The starting design is a 66-residue minibinder, two helices joined by a loop, set against an RNA polymerase sigma-70 region 2 domain-containing protein from Spirochaetota.

Target sequence: MTKEEIAKLSEYQLVRELQRHLKRKPVIELKEYFNHPVIDSCFEEIYRRFQKPLMFYCSRLVYDKDALDDIFHEIFINVYLNIHRFRFKKTFNAWIYRIAHNVSINFLKKHGHNEKLIINNEYADGLTGLEYLEFRMMENESTVEKYAITRELREKIDMVFKKLDHDSKAVFLLKNEFNFTFDEIAEIIGMSSRHVKSKYRQIADIFKNELDKLQINRGHLD

Starting binder: MTEEEKIETKKRYKKFFDLYEKKKKEVKEARLTAESFEDYMYAWDLFLEAYLYFLIAQRLEKKLNQ

In silico complex, binder last:
């Protein structure tokens, strides 16, 4: 089977083909590993498909440019050592993101990163940030103006996100940026689906409340 | 809610939903070309803009269901 044929396989077909050649043994135990181009090509294709998505996910949890390469290498060592045991009771996508999540969390624990609660308690009178944005965007068609108008609100969301605990960050990212189902997120982070849904709603309320606290200059509206 | 207010709210909902969908496409494109940590943060910033449009659209949708 050529690299081009392997690149056309579905995720399911790719993992099944690799597992068929591994014969329920980790790659490190195989005498055949060094001379098995199909095994090598399957791992290369998994790497090609998942490198960028996993780097995006890990970069949102671990805000440390220098650590990301080490984290990614550790993720793929874990894939090499454990993919022979993976079972299609759950999607491979959820399985590999669970590895990425666990490696990232272990890195954060090892290097003294902490979770913080949101502490800002100021009330603002007048329009909320979202109401202001709605009014301004109805009047503007320019992409440059839209980008500038949203800047303060984007900075606020980013700041709130960075203060969330690790589980809350993961739920927000996996649902909103990576489009996992609540059941898949539960599998990835080790929570019940009900708890994931509840946490997601709490996070959405946190963002709305923090945006409502922003004081927006209303001189042109009044 | 009057019929005129419903029509205007539906119009606003459509606008912000379209902005959200357009920005999501931009996020996908930025992810495809990303190579550096700075590129990852740029894609994140685009995603945050999409999320703002999503929140506005969601609020307008709730008004229509009241």
């Amino acid at each position: 089977m050529t690299k081009e044929e392997i690149a056309k396989l579905s995720e399911y077909q790719l993992v099944r083909e690799l597992q068929r050649h591994l014969k329920r043994k980790p790659v490190i135990e195989l005498k055949e590993y060094f001379n098995h181009p199909v095994i090598d090509s399957c791992f290369e294709e998994i790497y090609r498909r998942f490198q960028k998505p996993l780097m995006f996910y890990c970069s949102r949890l671990v805000y440390d440019k220098d650590a990301l390469d080490d984290i990614f290498h550790e993720i793929f060592i874990n894939v090499y050592l454990n993919i022979h045991r993976f079972r299609f009771k759950k999607t491979f996508n959820a399985w590999i993101y669970r590895i990425a999540h666990n490696v990232s969390i272990n890195f954060l624990k090892k290097h003294g990163h902490n979770e913080k609660l949101i502490i800002n308690n100021e009330y603002a009178d007048g329009l909320t940030g979202l109401e202001y944005l709605e009014f301004r965007m109805m009047e503007n068609e320019s992409t440059v103006e839209k980008y500038a108008i949203t800047r303060e609100l984007r900075e606020k969301i980013d700041m709130v996100f960075k203060k969330l605990d690790h589980d809350s960050k993961a739920v927000f990212l996996l649902k909103n940026e990576f489009n996992f189902t609540f059941d898949e997120i539960a599998e990835i982070i080790g929570m019940s689906s009900r708890h994931v849904k509840s946490k997601y709603r709490q996070i959405a309320d946190i963002f709305k409340n923090e945006l409502d606290k922003l004081q927006i200059n209303r001189g042109h509206l009044d | 809610m009057t019929e005129e207010e419903k029509i205007e709210t539906k119009k606003r909902y459509k606008k912000f939903f379209d902005l959200y969908e357009k920005k999501k496409k931009e996020v996908k494109e930025a992810r495809l070309t990303a190579e550096s940590f700075e590129d990852y943060m740029y894609a994140w910033d685009l995603f945050l803009e999409a999320y703002l449009y999503f929140l506005i659209a969601q609020r307008l949708e709730k008004k229509l269901n009241q």

The binder's second helix makes most of the contacts, laying Trp44, Leu48, Tyr51, Leu52 and Ile56 along the target's helices. Its first helix reaches target Met137 and Met138 near one end and target Lys52 and Phe56 near the other. All structures and binding effects here are computed, not measured, and could be wrong.

Each round mutates the template, the best binder so far, and is compared with it. Mutated residues are always the binder's.

Q: Leu32's backbone hydrogen-bonds to target Lys52, while Tyr40 lies against target Met55 and Phe56 and bonds to the Arg60 backbone. True or false: Leu32→Met/Tyr40→His strengthens predicted binding.

A: False; predicted binding gets weaker, and the template stays. Met32 keeps the backbone bond. His40 meets target Lys52, Met55 and Phe56 but loses the Arg60 bond. A smaller, more polar ring may suit this greasy patch less well.

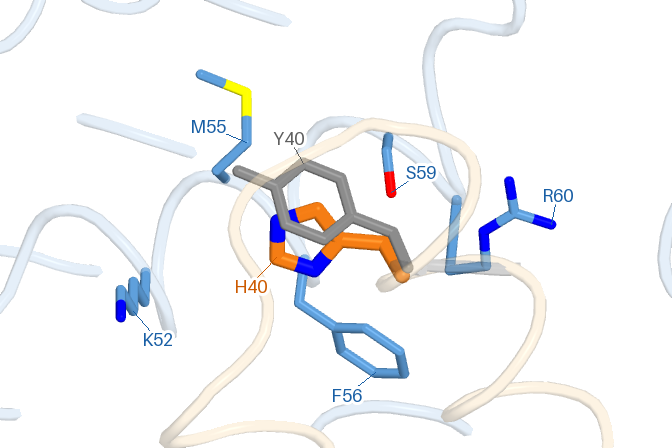
Tyr40→His near target Lys52, Met55, Phe56 and Arg60, with the old side chain gray, the new one orange and target residues blue. Here and below, any dashes link polar atoms that lie close in one sampled model; the description keeps to bonds found in a majority of the models.

Q: Arg31 rests on target Phe56 and pairs with Glu177; Arg59 rests on target Leu130 and pairs with Glu134. Would you estimate that Arg31→Val/Arg59→Glu strengthens, weakens or preserves binding?

A: Strengthens, by this estimate, and it becomes the template. Val31 nestles against target Lys52 and Phe56, and Glu59 forms a salt bridge with target Lys208. Compact nonpolar contact and a new charge pair may outweigh the lost bridges, though neither mutation is tested alone.

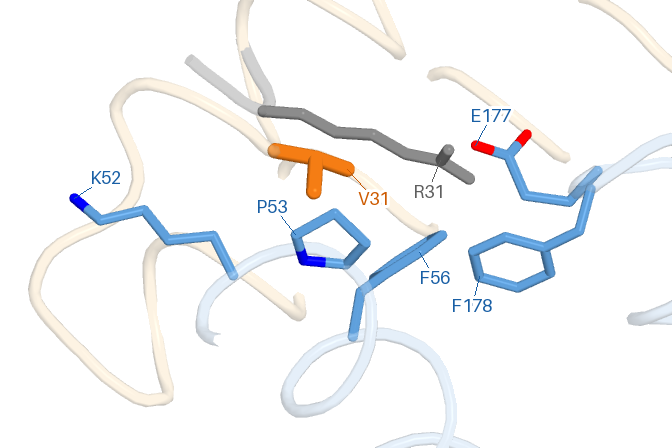
Arg31→Val near target Lys52, Phe56 and Glu177.

Q: Thr33 grazes target Lys52, Asp45 bonds to target Tyr147 and Arg154, and Tyr53 contacts target Met137 and Thr150. Does Thr33→Ser/Asp45→His/Tyr53→His improve predicted binding, or is it a liability?

A: It's a predicted liability. Ser33 changes little, His45 trades a hydrogen bond and salt bridge for contact with target Leu133, and His53 finds no lasting partner. Either loss could be responsible.

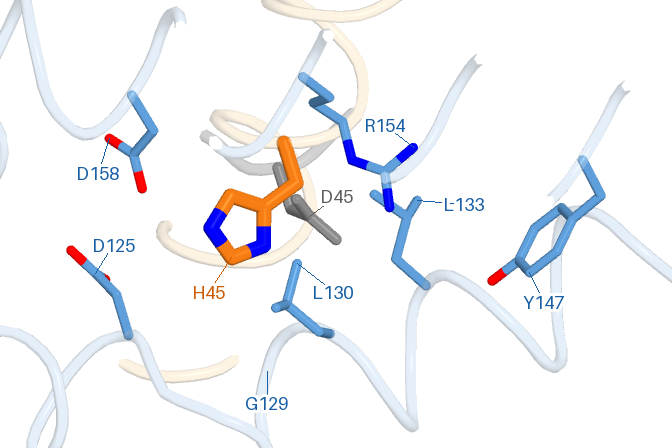
Asp45→His near target Leu133, Tyr147 and Arg154.

Q: Val27 skims target Glu177, Met41 skims target Arg60, and Lys62 sits near the like-charged target Lys208. True or false: Val27→Ala/Met41→Val/Lys62→Glu strengthens predicted binding.

A: True, predicted binding improves, and all three mutations enter the template. The new side chains make little contact, but Glu62 removes a likely repulsion. Binder Lys24 also gains a hydrogen bond to target Asn179, so the cause is uncertain.

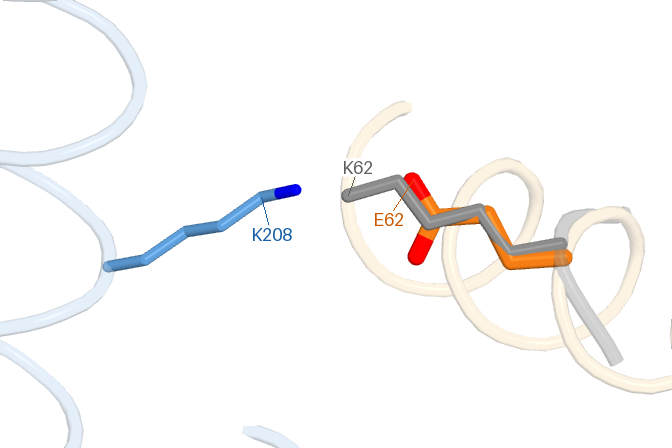
Lys62→Glu beside target Lys208.

Q: Thr33 brushes target Lys52, Leu48 lies on target Arg154, Ile157 and Asp158, and Ile56 on target Leu130, Leu133 and Glu134. What is your best estimate of how Thr33→Gln/Leu48→Ile/Ile56→Val affects binding?

A: It roughly preserves binding, by this estimate, so the template stays. Each replacement keeps its partners, suggesting that similar aliphatic side chains can serve at 48 and 56.

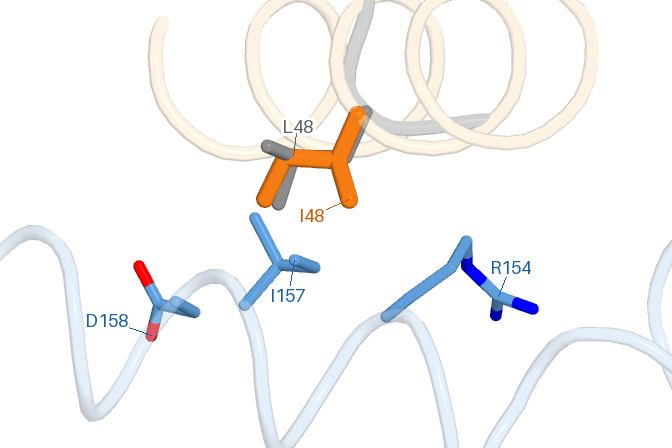
Leu48→Ile against target Arg154, Ile157 and Asp158.

Q: Lys15 bonds to the backbone of target Met137. Trp44 sits among target Phe56, Arg60, Phe161, Phe172 and Leu173 and hydrogen-bonds to Asp158. Tyr51 contacts target Ile157, Phe172, Asn176 and Phe207. Does Lys15→Arg/Trp44→Tyr/Tyr51→Phe help predicted binding, or hurt it?

A: It hurts, in the prediction. Phe51 keeps its partners, but Arg15 disengages, and Tyr44 loses target Phe172, Leu173 and Asp158 while picking up Glu177. Tyrosine probably fills this pocket less fully than tryptophan, though Arg15 may share the blame.

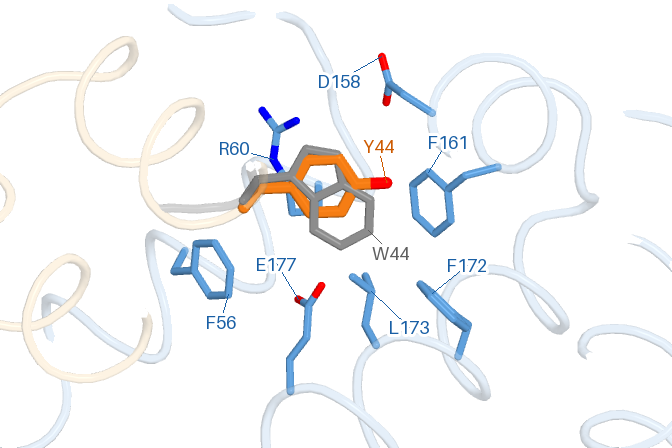
Trp44→Tyr among target Phe56, Asp158, Phe161, Phe172 and Leu173.

Q: Lys11 has no stable partner, and Glu35, in the loop, grazes target Lys52. True or false: Lys11→Arg/Glu35→Asp strengthens predicted binding.

A: False; predicted binding is essentially unchanged. Arg11 brushes target Met138, and Asp35 forms a salt bridge with target Lys52. Water may compete well for such a peripheral charge pair.

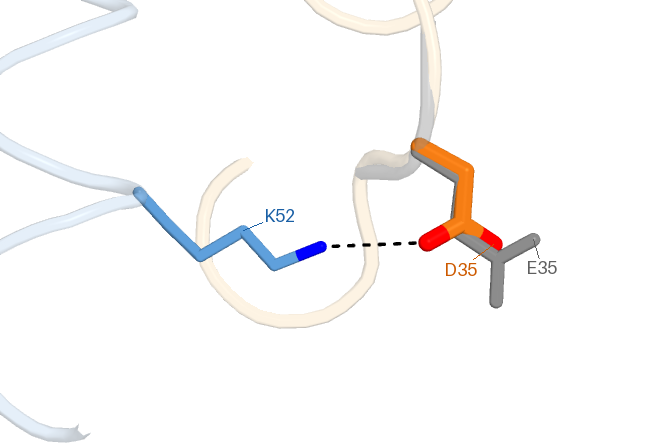
Glu35→Asp beside target Lys52.

Q: Leu32 meets target Lys52 and Pro53, Glu49 touches target Thr150, and Tyr51 lies by target Phe172 and Phe207. By your estimate, does Leu32→Asp/Glu49→Met/Tyr51→Leu strengthen, weaken or preserve binding?

A: Weakens, by this estimate. Met49 adds target Lys146, Tyr147 and Arg154, but Leu51 gives up target Ile157 and Asn176, and Asp32 loses its backbone bond and the Pro53 contact. A charge at 32 may be unwelcome, though the effects cannot be separated.

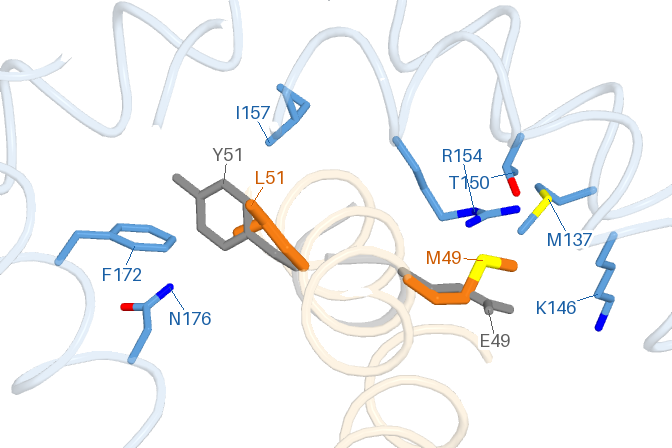
Tyr51→Leu and Glu49→Met near target Lys146, Thr150, Arg154 and Phe172.

Q: Lys11 is unengaged, and Val41 only skims target Arg60. Does Lys11→Arg/Val41→Asp improve predicted binding, or is it a liability?

A: Neither; it's predicted to be neutral. Arg11 again brushes target Met138, and Asp41 pairs with target Arg60. The cost of drawing both charges out of water may cancel the attraction.

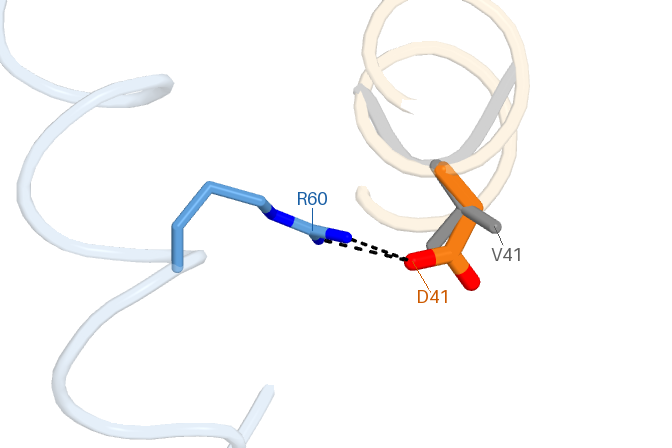
Val41→Asp beside target Arg60.

Q: Val41 sits lightly by target Arg60, and Tyr51 spans target Ile157, Phe172, Asn176 and Phe207. True or false: Val41→Asp/Tyr51→Thr strengthens predicted binding.

A: False; predicted binding hardly moves. Asp41 bridges to target Arg60 and Lys65, while Thr51 retains only target Phe172. Binder Glu62 gains a bridge to target Lys208. Either the gains compensate or the ring matters less than its contacts suggest.

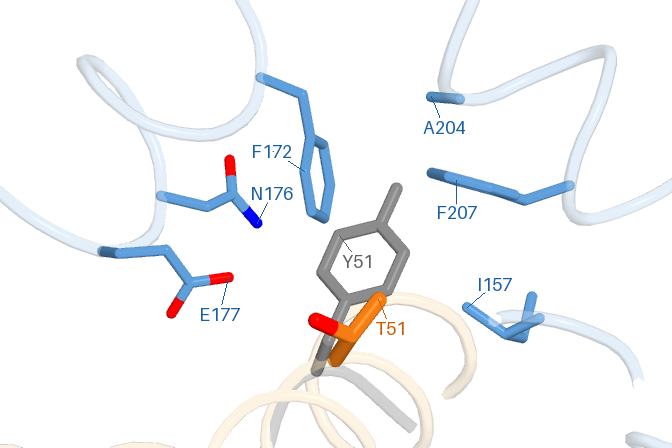
Tyr51→Thr near target Ile157, Phe172, Asn176 and Phe207.

Q: Leu32 meets target Lys52 and Pro53, Phe37 covers target Ser59, Tyr63, Lys65 and Leu68, and Tyr40 lies on target Lys52, Met55 and Phe56. What would you estimate Leu32→Tyr/Phe37→Leu/Tyr40→Phe does to binding?

A: Preserves it, by this estimate. Tyr32 and Phe40 keep their contacts, and Leu37 holds on to target Lys65 and Leu68. The hydroxyl at 40 appears dispensable in this template.

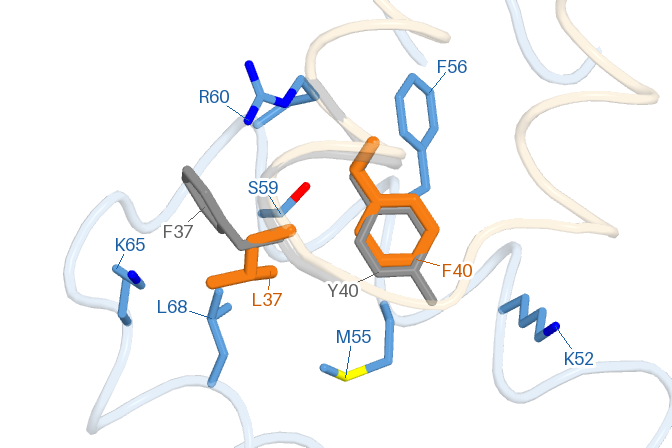
Tyr40→Phe and Phe37→Leu near target Met55, Phe56, Lys65 and Leu68.

Q: Thr33 grazes target Lys52, and Tyr51 rests against target Phe172 and its neighbors. Is Thr33→Lys/Tyr51→Thr a predicted improvement or a liability?

A: Neither; it's neutral in the prediction. Lys33 stays marginal, Thr51 again keeps only target Phe172, and binder Glu62 again pairs with target Lys208. Threonine thus seems tolerated without help from Asp41.

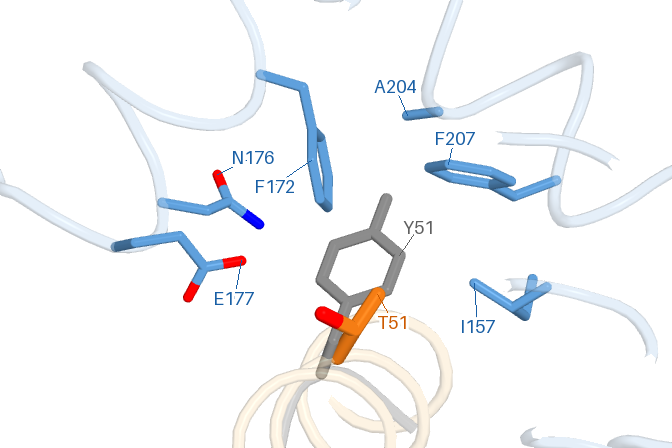
Tyr51→Thr beside target Ile157, Phe172 and Phe207.

Q: Leu19 skims target Met137 and Lys146, and Phe37 lies by target Tyr63, Lys65 and Leu68. True or false: Leu19→Tyr/Phe37→Trp strengthens predicted binding.

A: False; predicted binding stays about level. Tyr19 settles onto both its neighbors and Trp37 adds target Asp64, while binder Lys15 loses its backbone bond to target Met137. Extra bulk at these edges seems to buy little.

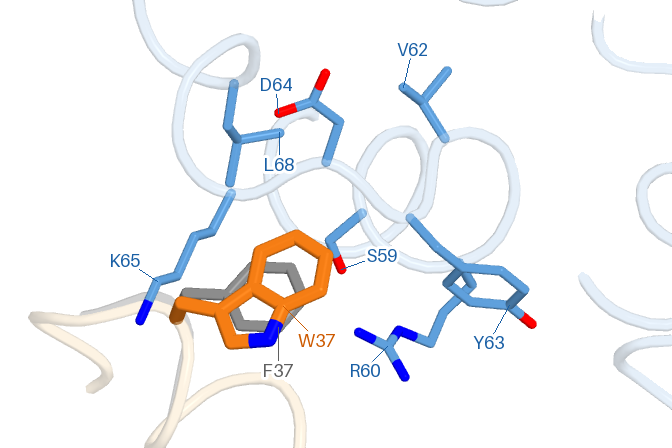
Phe37→Trp near target Tyr63, Asp64, Lys65 and Leu68.

Q: Lys24 hydrogen-bonds to target Asn179 and the Asn176 backbone. Leu52 is surrounded by target Leu133, Thr150, Leu153, Arg154, Ile157 and Leu211. Could you estimate whether Lys24→Glu/Leu52→Ala strengthens, weakens or preserves binding?

A: Weakens, by this estimate. Glu24 loses the bonds, and Ala52 reaches only target Leu153. Alanine probably leaves a hollow in a largely hydrophobic pocket, although the change at 24 may also count.

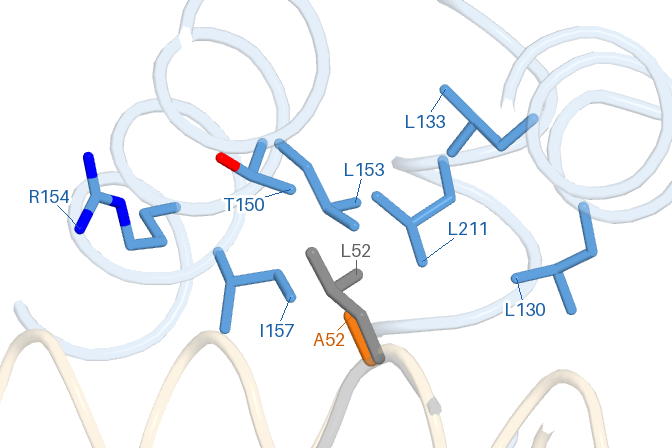
Leu52→Ala among target Leu133, Leu153, Ile157 and Leu211.

Q: Glu35 brushes target Lys52, and Leu60 brushes target Glu134. Does Glu35→Gln/Leu60→Phe improve predicted binding, or is it a liability?

A: Neither; it's computed to be neutral. Gln35 remains peripheral, and Phe60 leans on target Glu134, an acidic residue that probably offers a ring little hydrophobic surface.

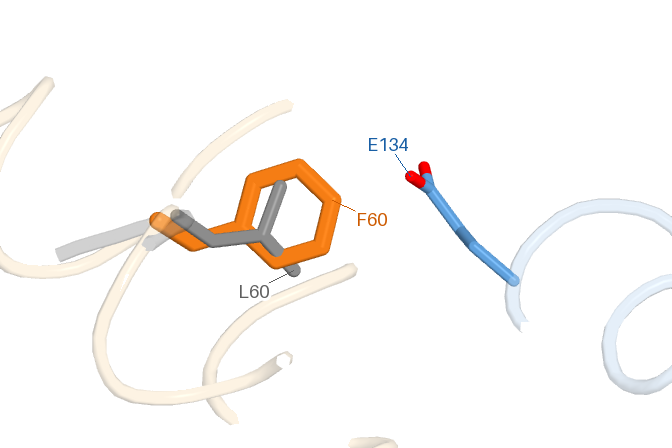
Leu60→Phe beside target Glu134.

Q: Trp44 fills its aromatic pocket and bonds to target Asp158, while Tyr51 contacts target Ile157, Phe172, Asn176 and Phe207. True or false: Trp44→Leu/Tyr51→Ile strengthens predicted binding.

A: False; predicted binding gets much weaker. Leu44 keeps only target Phe56 and Arg60, and Ile51 keeps target Ile157 and Phe172. Since the smaller threonine is tolerated at 51, the vacated tryptophan pocket is the likelier cause.

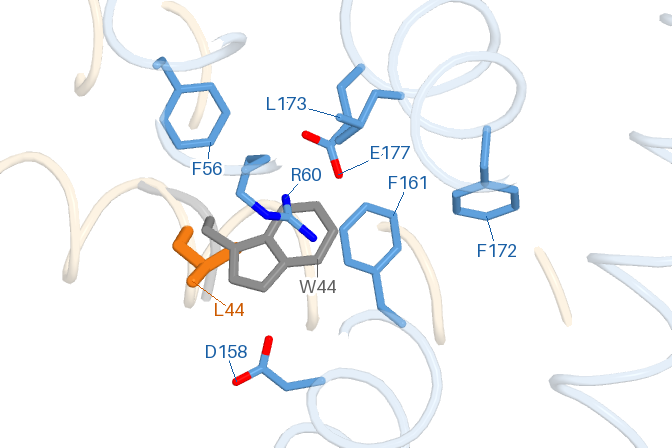
Trp44→Leu near target Phe56, Arg60, Asp158, Phe161 and Phe172.

Q: Glu21 has no regular partner, Phe37 covers target Ser59, Tyr63, Lys65 and Leu68, and Tyr51 lies by target Phe172. What is your estimate for Glu21→Gln/Phe37→Glu/Tyr51→Thr: stronger, weaker or preserved binding?

A: Preserved, by this estimate. Gln21 stays unengaged, Thr51 keeps only target Phe172, and Glu37 exchanges the ring's contacts for a salt bridge with target Arg60. This edge, flanked by positive charges, apparently accepts an acid too.

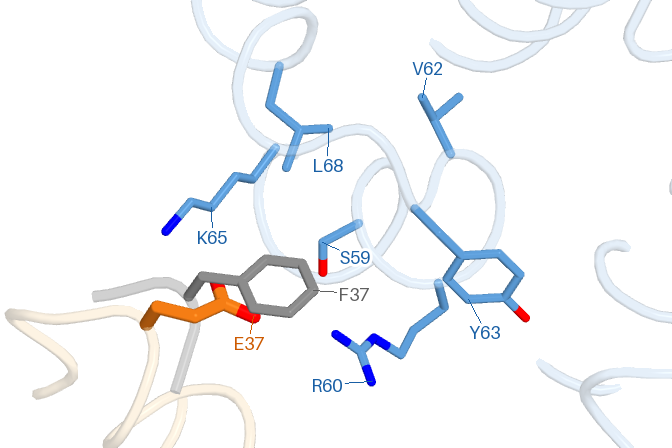
Phe37→Glu near target Arg60, Tyr63, Lys65 and Leu68.

Q: Leu32 meets target Lys52 and Pro53, Trp44 reaches target Phe161, Phe172 and Leu173, and Leu48 lies on target Arg154, Ile157 and Asp158. Does Leu32→Ile/Trp44→Tyr/Leu48→Phe improve predicted binding, or is it a liability?

A: It's a liability in the prediction. Ile32 loses target Pro53. Tyr44 shifts toward target Tyr63 and hydrogen-bonds to target Ser59, while Phe48 extends to target Phe161. Those new contacts probably cannot replace tryptophan's fit in the pocket.

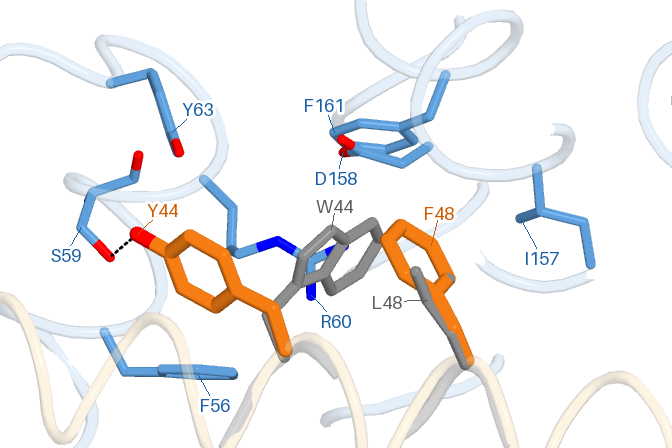
Trp44→Tyr and Leu48→Phe near target Ser59, Tyr63, Asp158 and Phe161.

The best design overall carries Val27→Ala/Arg31→Val/Met41→Val/Arg59→Glu/Lys62→Glu. It is predicted to bind better than the start, with a confidently modelled interface.

Final binder: MTEEEKIETKKRYKKFFDLYEKKKKEAKEAVLTAESFEDYVYAWDLFLEAYLYFLIAQELEEKLNQ

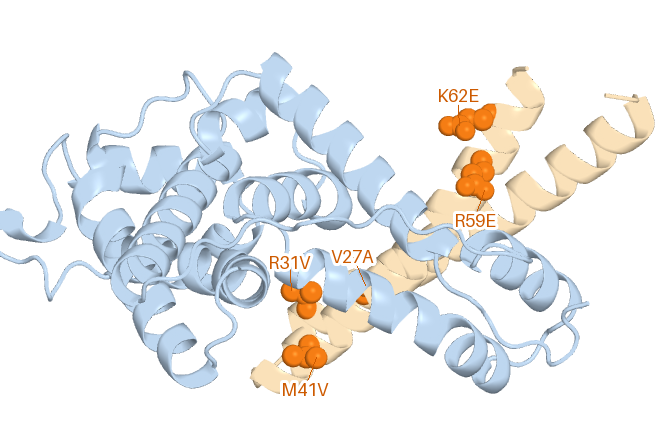
The final complex, with the target pale blue, the binder pale orange and side chains that differ from the start as orange spheres.

The predictions favor, above all, tryptophan at binder position 44, reaching target Phe161, Phe172 and Leu173 and bonding to Asp158. They also favor leucine at 52, aliphatic side chains at 48 and 56, and tyrosine or phenylalanine at 40. Asp45, Tyr53, Lys15 and Lys24 look worth keeping, although each is changed only alongside other residues.

Valine at 31 and acids at 59 and 62, near target Lys208, arrive with the predicted gains, though the Glu59 salt bridge does not persist in the final model. Positions 33, 35, 37 and 41 appear permissive, and 51 accepts threonine. Extra peripheral bulk or salt bridges at 35, 37 and 41 bring no clear predicted benefit. The changes to avoid, by these predictions, are shrinking the side chains at 44 or 52 and, less certainly, placing histidine at 40, 45 or 53 or aspartate at 32.